The target was a DUF6894 domain-containing protein from Methylobacterium: MPRYFFDIQDGIDVRDDQGIELPDMIAVRAEAHRALAELVSHQSQRGGAVQIRADVRDGEGERVLTATLLIVSEFLDEGRDGPGGH

The starting antibody Fv, with VH and VL each numbered sequentially, was: VH: EVQLLESGGGLVQPGGSLRLSCAASGFILLLDTISWVRQAPGKGLEWVSSIKILFGLTYYADSVKGRFTISRDNSKNTLYLQMNSLRAEDTAVYYCARIAWSVEKEETGQDVWGQGTTVTVSS VL: QAVLTQPASLSASPGASASLTCTLRSGISVDDYDIYWYQQKPGSPPQYLLRYKSDSKKQQGSGVPSRFSGSKDASANAGILLISGLQSEDEADYYCMIKPKDDYVFGGGTKLTVL

Co-folded model of the target and the binder:
Amino acid sequence: MPRYFFDIQDGIDVRDDQGIELPDMIAVRAEAHRALAELVSHQSQRGGAVQIRADVRDGEGERVLTATLLIVSEFLDEGRDGPGGH
Amino acid sequence: EVQLLESGGGLVQPGGSLRLSCAASGFILLLDTISWVRQAPGKGLEWVSSIKILFGLTYYADSVKGRFTISRDNSKNTLYLQMNSLRAEDTAVYYCARIAWSVEKEETGQDVWGQGTTVTVSS
Amino acid sequence: QAVLTQPASLSASPGASASLTCTLRSGISVDDYDIYWYQQKPGSPPQYLLRYKSDSKKQQGSGVPSRFSGSKDASANAGILLISGLQSEDEADYYCMIKPKDDYVFGGGTKLTVL
């Protein structure tokens, strides 16, 4: 079964030196999406935007997939001023 | 600072069960591979089990397959080694270790070893 | 047939160099693996020293002196840990390790004595 290496960019570069065995590129993409979602769920929020990228390499070192997750959020409590209250 | 702390070792009879814990602090657990490595008295190191946390994949040495189960509890940042059907040859110091996955830089060594917990299987 | 073979013991003088070998069994090639090295002193957990695949792909453990280095002897199918400028505190057990796929395999260890 081919082995794929999932390098993660999340403000820092994390190189996957171990890899995992996956049967085909459909499985590779599915795993990249699942991994990105898992990583985002553990992020500390710092301004309402999170971007994480997975770069997948095959056993020969060739990039075979790039997947990026971007989540933007904003709290809606700001700006609750009364009209003319200033 | 990354630290691993093992607990749960003790004296147990052959055929018994024991659960070891590995509490992790100061690192991103999802990006790591965490392993259990044991050392019988006066003997060398033997890999027992690993978990690739981000992928949820678990691996076992042939000597423990079917008897030991590695798992995690994300709410407590803790890993477990459930050991069933224990045998005298399972007597060892059990280390929890982060081996071979760097979360910070390609060139930086990041391996961390706990102090170990002792398991004695004796009748 | 052990996957990794290390000599049981090695002695060397202070200030000299020690060359510790880790030989892979037939059927697998040292060129395909990162060779990991660990030091263990009595009563303590192992400590990671370094890993070596090639001169362009190697990693020194945090705080490990540069007098510890890795190499390979392809003709002997072996990884090598070189310790130069031996000091008395280098007296320890040394283990090599490789990762065949998802498994980890340790060598039997070498006891280094500094006389």
């Amino acid at each position: 079964m081919p082995r794929y290496f999932f390098d993660i960019q999340d403000g820092i570069d994390v190189r996957d030196d171990q890899g995992i065995e996956l049967p085909d590129m459909i499985a590779v993409r599915a795993e990249a999406h699942r991994a990105l979602a898992e990583l985002v769920s553990h992020q500390s929020q710092r301004g309402g935007a999170v971007q994480i990228r997975a770069d997948v390499r095959d056993g020969e070192g060739e990039r075979v997939l790039t997947a990026t997750l971007l989540i933007v959020s904003e709290f809606l409590d700001e700006g609750r001023d009364g009209p003319g209250g200033h | 600072e990354v630290q691993l702390l093992e607990s749960g070792g003790g004296l147990v009879q052959p055929g018994g069960s024991l659960r070891l814990s590995c509490a992790a602090s100061g690192f991103i657990l999802l990006l790591d591979t965490i392993s259990w490595v044991r050392q019988a008295p006066g003997k060398g190191l033997e890999w027992v089990s690993s978990i690739k946390i981000l992928f949820g994949l678990t691996y076992y040495a042939d000597s423990v397959k079917g008897r030991f189960t590695i798992s995690r509890d994300n709410s407590k940042n803790t890993l477990y080694l459930q050991m069933n059907s224990l045998r005298a040859e399972d007597t060892a110091v059990y280390y929890c270790a982060r081996i071979a996955w760097s979360v910070e830089k390609e060139e930086t060594g990041q391996d961390v070893w706990g102090q170990g917990t002792t398991v004695t299987v004796s009748s | 047939q052990a996957v990794l073979t290390q000599p049981a013991s090695l002695s060397a003088s202070p200030g000299a160099s020690a060359s510790l070998t880790c030989t892979l069994r037939s059927g697998i090639s040292v060129d395909d693996y990162d060779i990991y090295w660990y030091q263990q002193k009595p009563g303590s957990p192992p400590q990671y020293l370094l890993r070596y695949k090639s001169d362009s792909k190697k990693q020194q453990g945090s705080g490990v002196p540069s007098r510890f280095s890795g190499s390979k002897d392809a003709s002997a199918n072996a990884g090598i840990l070189l310790i130069s400028g031996l000091q008395s505190e280098d007296e320890a057990d040394y283990y090599c390790m490789i990762k065949p796929k998802d498994d980890y395999v340790f060598g039997g260890g070498t006891k280094l004595t500094v006389l």

All structures and mutational effects described here were inferred from computational predictions rather than measured.

The first step combined VH L30I, VH K105S and VL K99R. Judged against the starting design, the variant's predicted hold on the target was firmer, and it became the reference. VH Ile30 lay against target Leu39 and His42, as the leucine had, and VL Arg99 took over the lysine's contact with target Gln18. VH Ser105 grazed target Asp13 and Val14, where its predecessor had grazed only Asp13. Such similar contacts did not explain the gain.

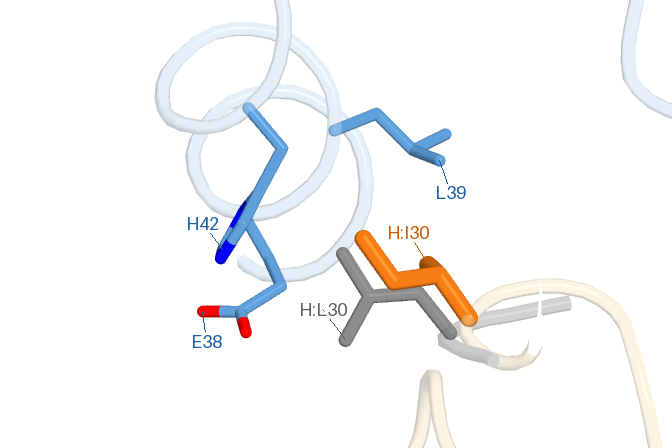
VH L30I beside target Glu38, Leu39 and His42, with the old side chain gray, the new one orange and target residues blue. Dashes in these pictures mark polar contacts in a single prediction; the description keeps to bonds found in a majority of the models.

The second step introduced VH A100D, V103E and E104R with VL K101T. For predicted binding, the set was highly beneficial, and all four mutations were carried forward. Two salt bridges disappeared, from VH Glu104 to target Arg15 and from VL Lys101 to target Glu21. VH Arg104 instead rested on target Val14, while VL Thr101 only brushed target Arg3. Two previously unengaged positions found partners: VH Asp100 hydrogen-bonded to target Gln18, despite the nearby negative charge of Asp17, and VH Glu103 formed a backbone-to-backbone hydrogen bond with target Arg15.

Elsewhere, VH Ser105 paired its backbone with that of target Asp13, VH Glu106 met target Ile12, and VL Arg99 bonded to the backbone of target Asp17. Aligning CDR-H3 along this target loop probably outweighed the lost salt bridges, although no single mutation could be credited.

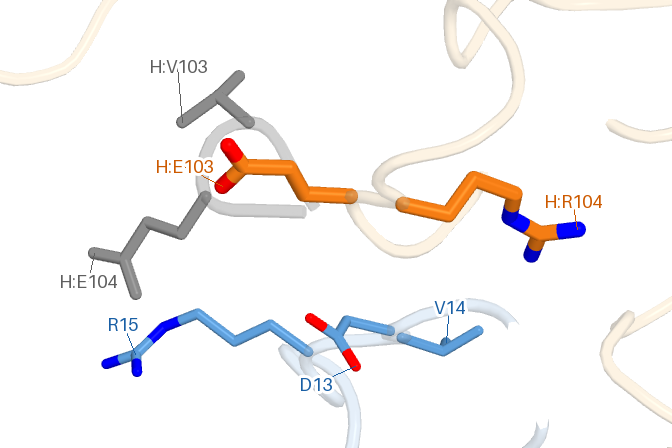
VH E104R and V103E near target Asp13, Val14 and Arg15, with the old binder laid onto the new pose.

With the next mutation, VL D34N, the binder was predicted to hold the target far less firmly, and the reference stood. The model could no longer place the antibody reliably. VL Asp34 had made no persistent target contact, so the interface offered no explanation. Because asparagine keeps aspartate's size but removes its charge, an indirect role for that charge in organizing the binding loops was one possibility.

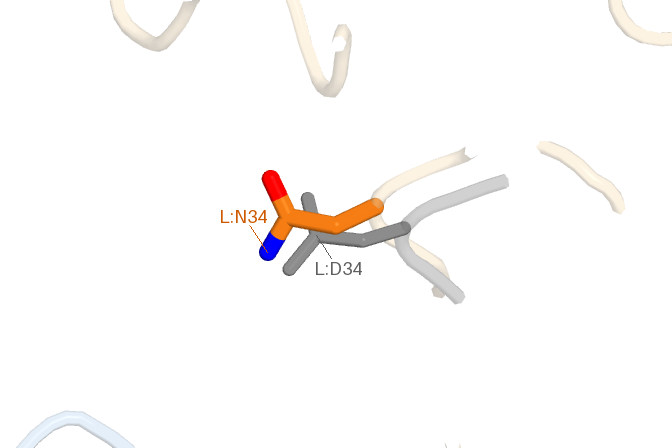
VL D34N, with no target residue close enough to be drawn.

The fourth step joined VH I30L and Q110M to VL D34N. The computed verdict was a severely impaired binder, which was set aside. In the reference, VH Ile30 touched target Glu38, Leu39 and His42, while VH Gln110 and VL Asp34 had no stable partners on the target. The variant gave no dependable complex for comparison. Since VL D34N had done the same alone, little could be concluded about the two VH mutations.

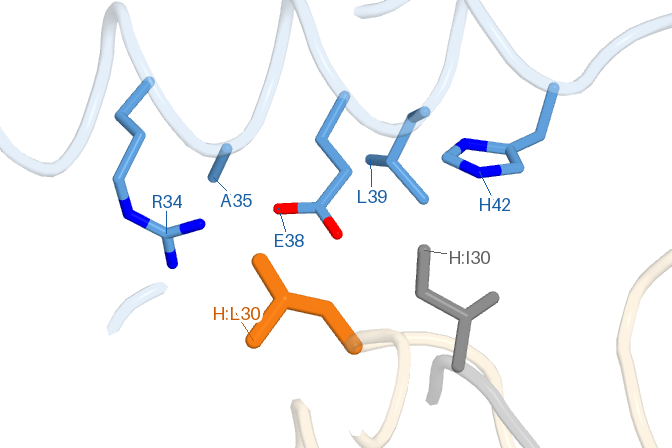
VH I30L beside target Arg34, Ala35, Glu38, Leu39 and His42.

Next came VH I28D: predicted binding improved over the reference, and the mutation was retained. The isoleucine had made no lasting target contact, whereas the aspartate lay against target His42 and hydrogen-bonded to it. A carboxylate can accept a hydrogen bond from the histidine ring, which a hydrocarbon side chain cannot, and this plausibly contributed to the gain.

Other contacts shifted too. VH Leu31 settled against target Ile8 and Val14. VH Lys52 exchanged a bond to the backbone of target Gly19 for a salt bridge with Asp16, and escaped the like charge of target Arg3. VH Asp100 gave up a hydrogen bond to target Gln18.

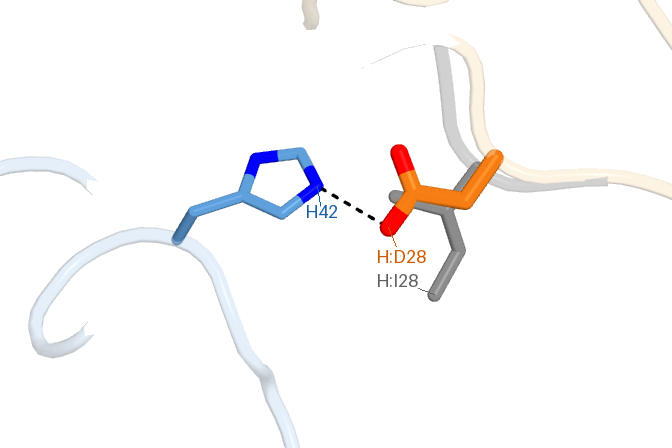
VH I28D beside target His42.

With VH S102D, VH E106F and VL D102Y, modelled binding came out much weaker than for the reference, which remained in place. VH Ser102 had hydrogen-bonded to the backbone of target Arg15, but the aspartate, lacking a hydroxyl donor, only skimmed Arg15 and Asp17. VH Phe106 did not maintain the glutamate's contact with target Ile12. At VL position 102, a salt bridge to target Arg3 gave way to a faint touch on Gln18. Unchanged VH Glu103, VH Arg104 and VL Arg99 also lost contacts, suggesting a broader loosening along the target loop.

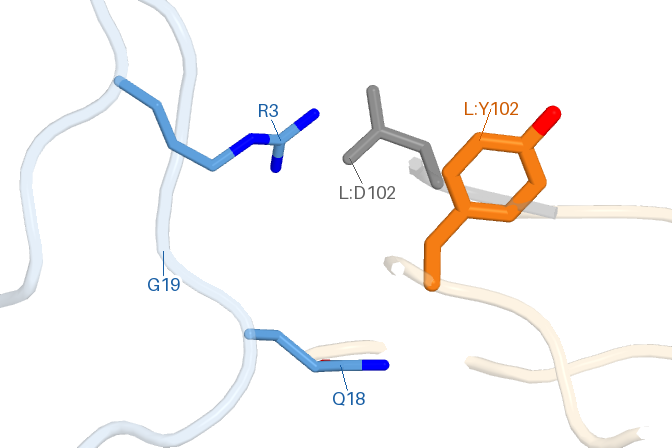
VL D102Y near target Arg3, Gln18 and Gly19.

The seventh step brought together VH I30L, K52H, R104E and E106P. Against the reference, this variant's predicted hold was far looser, and it was dropped. No trustworthy binding geometry emerged. The mutations at VH positions 30 and 104 restored residues that had been compatible with a defined interface in the starting design, which cast more suspicion on the other two. Histidine, shorter and mostly neutral, would poorly reproduce the salt bridge from VH Lys52 to target Asp16. Proline could have distorted the backbone next to VH Ser105 and its bond to target Asp13.

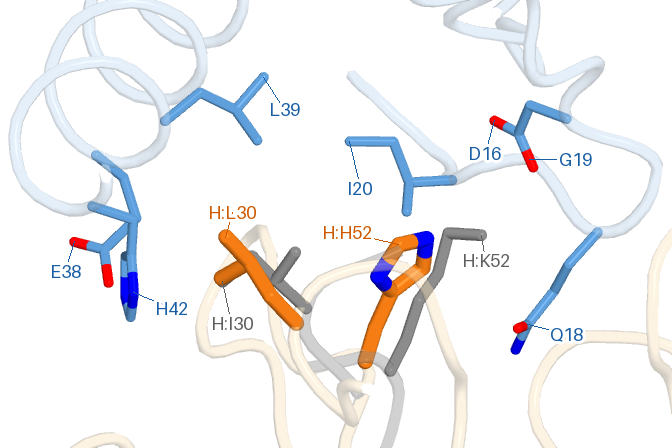
VH I30L and K52H with target Asp16, Gln18, Gly19, Ile20, Glu38, Leu39 and His42.

As far as predicted binding went, the following mutation, VH D28S, was essentially neutral, and the reference kept its aspartate. Serine packed less against target His42 but preserved the hydrogen bond. New hydrogen bonds linked VH Asn74 to target Glu38 and VL Asp102 to target Gln18, while VH Glu103 ceased to lean on target Arg15. The comparison suggested that a small polar partner for the histidine mattered more than a negative charge.

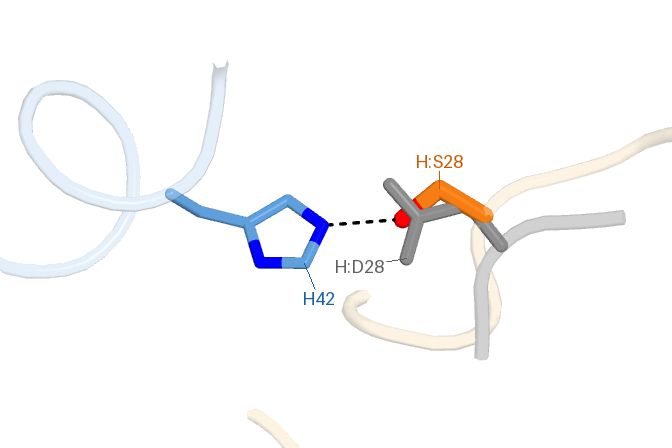
VH D28S beside target His42.

With VH I30L, K52L and E103V, the modelled binder held the target much less firmly, so none was kept. VH Leu30 touched the same three helix residues as the isoleucine. VH Leu52, however, lay against target Gln18, without the lysine's salt bridge to Asp16 or its contact with Ile20. VH Val103 merely brushed target Arg15 and Asp17, and the backbone bond to Arg15 was gone. VH Asp28 also parted from target Hi​s42. Losing several polar anchors together probably accounted for the decline.

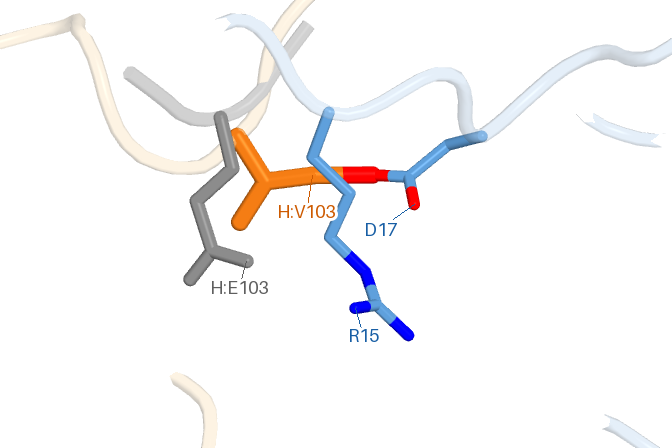
VH E103V near target Arg15 and Asp17.

For the tenth step, VH F55Y, Y59Q and R104I, the prediction was a greatly impaired binder, leaving the reference unchanged. VH Phe55 had nestled among target Phe6, Ile20 and Glu31, VH Tyr59 had lightly touched target Gln18 and Ile20, and VH Arg104 had covered target Val14. The variant's placement was too uncertain to assign new contacts. An added hydroxyl at VH position 55 might have been hard to accommodate beside the nonpolar target residues, but that mutation was not tested alone.

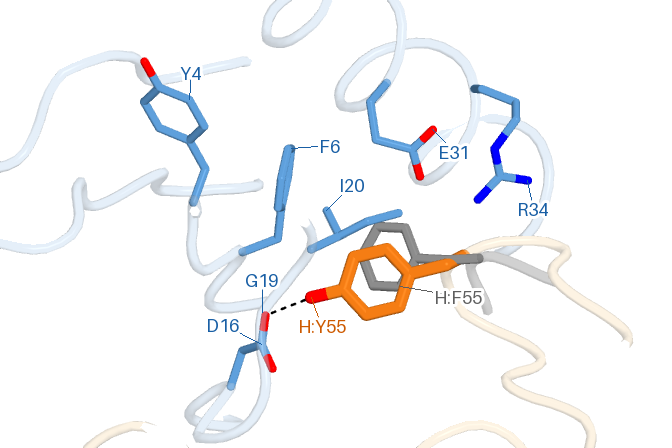
VH F55Y among target Tyr4, Phe6, Asp16, Gly19, Ile20, Glu31 and Arg34.

Then came VH S105T: computed binding held about steady, and serine stayed in the reference. Threonine reproduced both hydrogen bonds to the backbone of target Asp13, along with the packing against that residue. The two side chains each carry a hydroxyl at the same distance from the main chain, and the extra methyl group apparently neither helped nor obstructed.

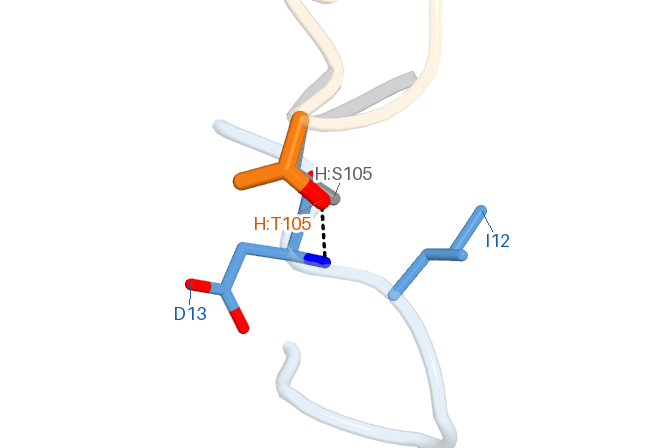
VH S105T beside target Ile12 and Asp13.

With VH K52Y, F55G and W101Y, predicted binding came out far weaker than for the reference, and the variant was discarded. It had no well-defined position on the target. VH Trp101 had only grazed target Asp17, so the other two sites had more direct contact to lose. Tyrosine at VH position 52 offered no positive charge to target Asp16, and glycine at VH position 55 removed the entire ring that had met target Phe6 and Ile20. Either loss could have contributed.

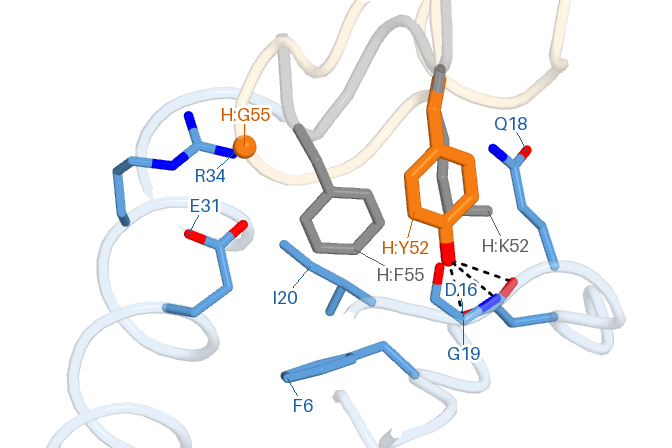
VH F55G and K52Y with target Phe6, Asp16, Gln18, Gly19, Ile20, Glu31 and Arg34.

The thirteenth step combined VH I30L, K52L and E106S with VL T101R. Relative to the reference, the expected grip was much looser, and the mutations were not adopted. VH Leu30 again kept the helix contacts, while VH Leu52 again traded target Asp16 and Ile20 for Gln18. VH Ser106 lost touch with target Ile12, and VH Asp28 lost its hydrogen bond to target His42. VL Arg101 gained a salt bridge to target Glu21, but also brought a positive charge near target Arg3, which the threonine had only brushed. These adjacent opposite charges on the target probably limited the value of the new bridge.

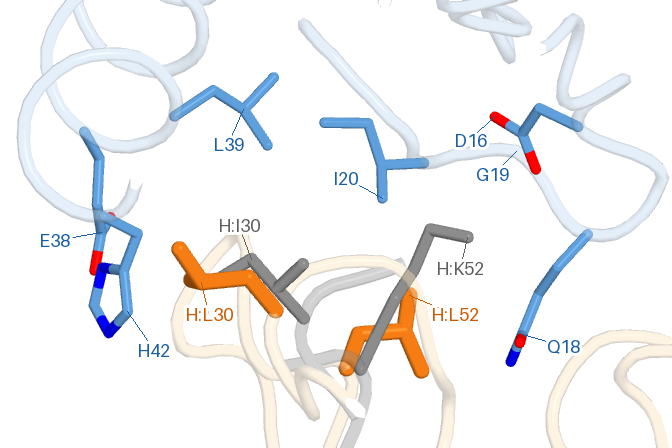
VH I30L and K52L with target Asp16, Gln18, Gly19, Ile20, Glu38, Leu39 and His42.

In terms of predicted binding, the single mutation VL R99N was detrimental, and arginine was retained. It had bonded to the backbone of target Asp17 and lain against Gln18, whereas asparagine made no consistent contact. Both side chains can donate hydrogen bonds, so the difference probably lay in reach, and perhaps in positive charge beside an acidic stretch of the target. VH Lys52 also shifted from target Asp16 and Ile20 toward Gly19 and Arg3, while VH Asp100 regained a bond to target Gln18.

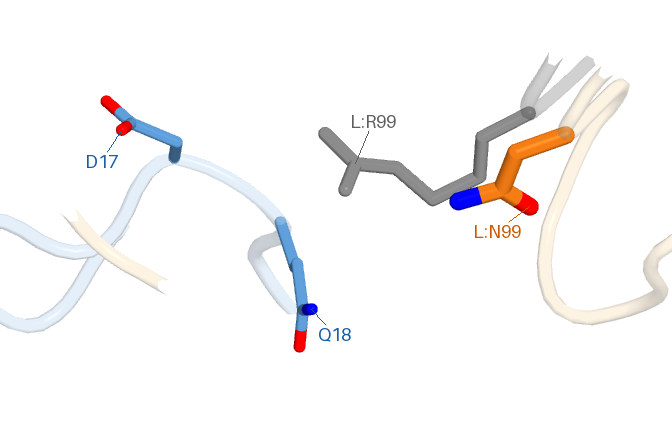
VL R99N near target Asp17 and Gln18.

Carrying VH I30V, L54N and R104K with VL R99K, the binder was expected to hold the target far less firmly, and the reference stood. The model found no convincing arrangement of the complex. Three of the mutations preserved hydrophobicity or charge, but VH L54N placed a polar amide where leucine had fitted against target Ile8, Ala35, Glu38 and Leu39, with its backbone bonded to Arg34. Burying an amide on a largely nonpolar surface is costly, making this a likely, though unisolated, cause.

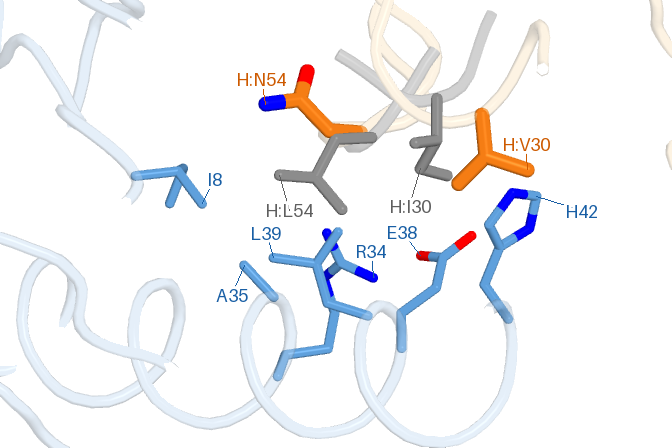
VH L54N and I30V near target Ile8, Arg34, Ala35, Glu38, Leu39 and His42, with the variant laid onto the earlier design's pose.

The sixteenth step introduced VH F55S with VL R51N and D102S. The computed verdict was a heavily impaired binder, which was not carried forward. Its contacts could not be assigned with confidence. VL Arg51 had made only glancing contact with target Asp17. The serines probably mattered more, since one could not fill the space of VH Phe55 against target Phe6 and Ile20, and the other lacked the charge that paired VL Asp102 with target Arg3.

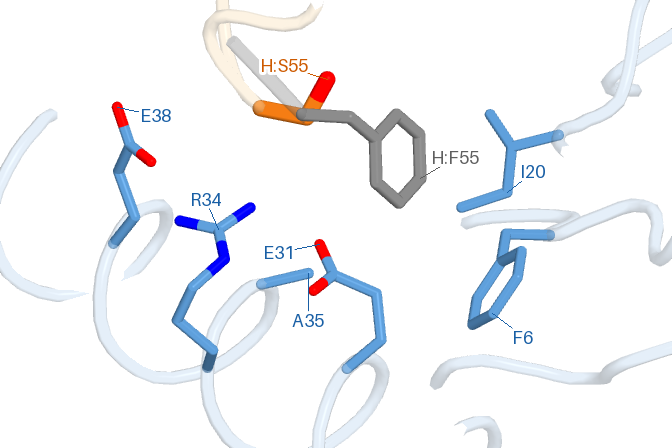
VH F55S near target Phe6, Ile20, Glu31, Arg34, Ala35 and Glu38, with the variant laid onto the earlier design's pose.

The best design overall was the reference established in the fifth step, carrying VH I28D, L30I, A100D, V103E, E104R and K105S with VL K99R and K101T. Its interface was modelled confidently, and its predicted binding was far better than at the start.

Its sequence was: VH: EVQLLESGGGLVQPGGSLRLSCAASGFDLILDTISWVRQAPGKGLEWVSSIKILFGLTYYADSVKGRFTISRDNSKNTLYLQMNSLRAEDTAVYYCARIDWSERSEETGQDVWGQGTTVTVSS VL: QAVLTQPASLSASPGASASLTCTLRSGISVDDYDIYWYQQKPGSPPQYLLRYKSDSKKQQGSGVPSRFSGSKDASANAGILLISGLQSEDEADYYCMIRPTDDYVFGGGTKLTVL

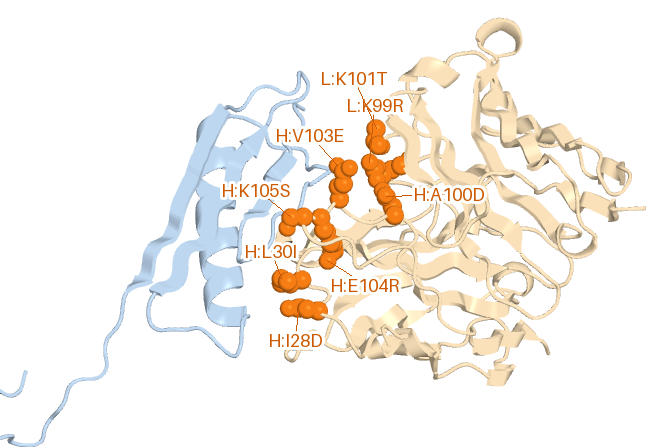
The whole final complex, with the target pale blue, the binder pale orange and side chains that differ from the start shown as orange spheres.

Taken together, the predictions favored hydrophobic side chains against the target's helix and neighboring nonpolar residues, supplied by VH Ile30, Leu31, Leu54, Phe55 and Leu57. At the edge of that patch, they favored a small hydrogen-bonding residue, aspartate or serine, at VH position 28 facing target His42. They also favored VH residues 102 to 106 running along target Ile12 to Arg15 with paired backbones, with serine or threonine at VH position 105. Charged side chains completed the interface: VH Lys52 for target Asp16, VH Arg72 for target Glu38, VL Asp102 for target Arg3, and the long VL Arg99 for target Asp17 and Gln18.

The clearest changes to avoid were asparagine at VL position 99 and at VL position 34, even though the latter site had no steady contact with the target. The predictions also disfavored every variant that replaced VH Lys52, Leu54, Phe55 or Glu106, or VL Asp102, or that restored leucine at VH position 30, although those mutations came only in combinations and their individual costs remained uncertain.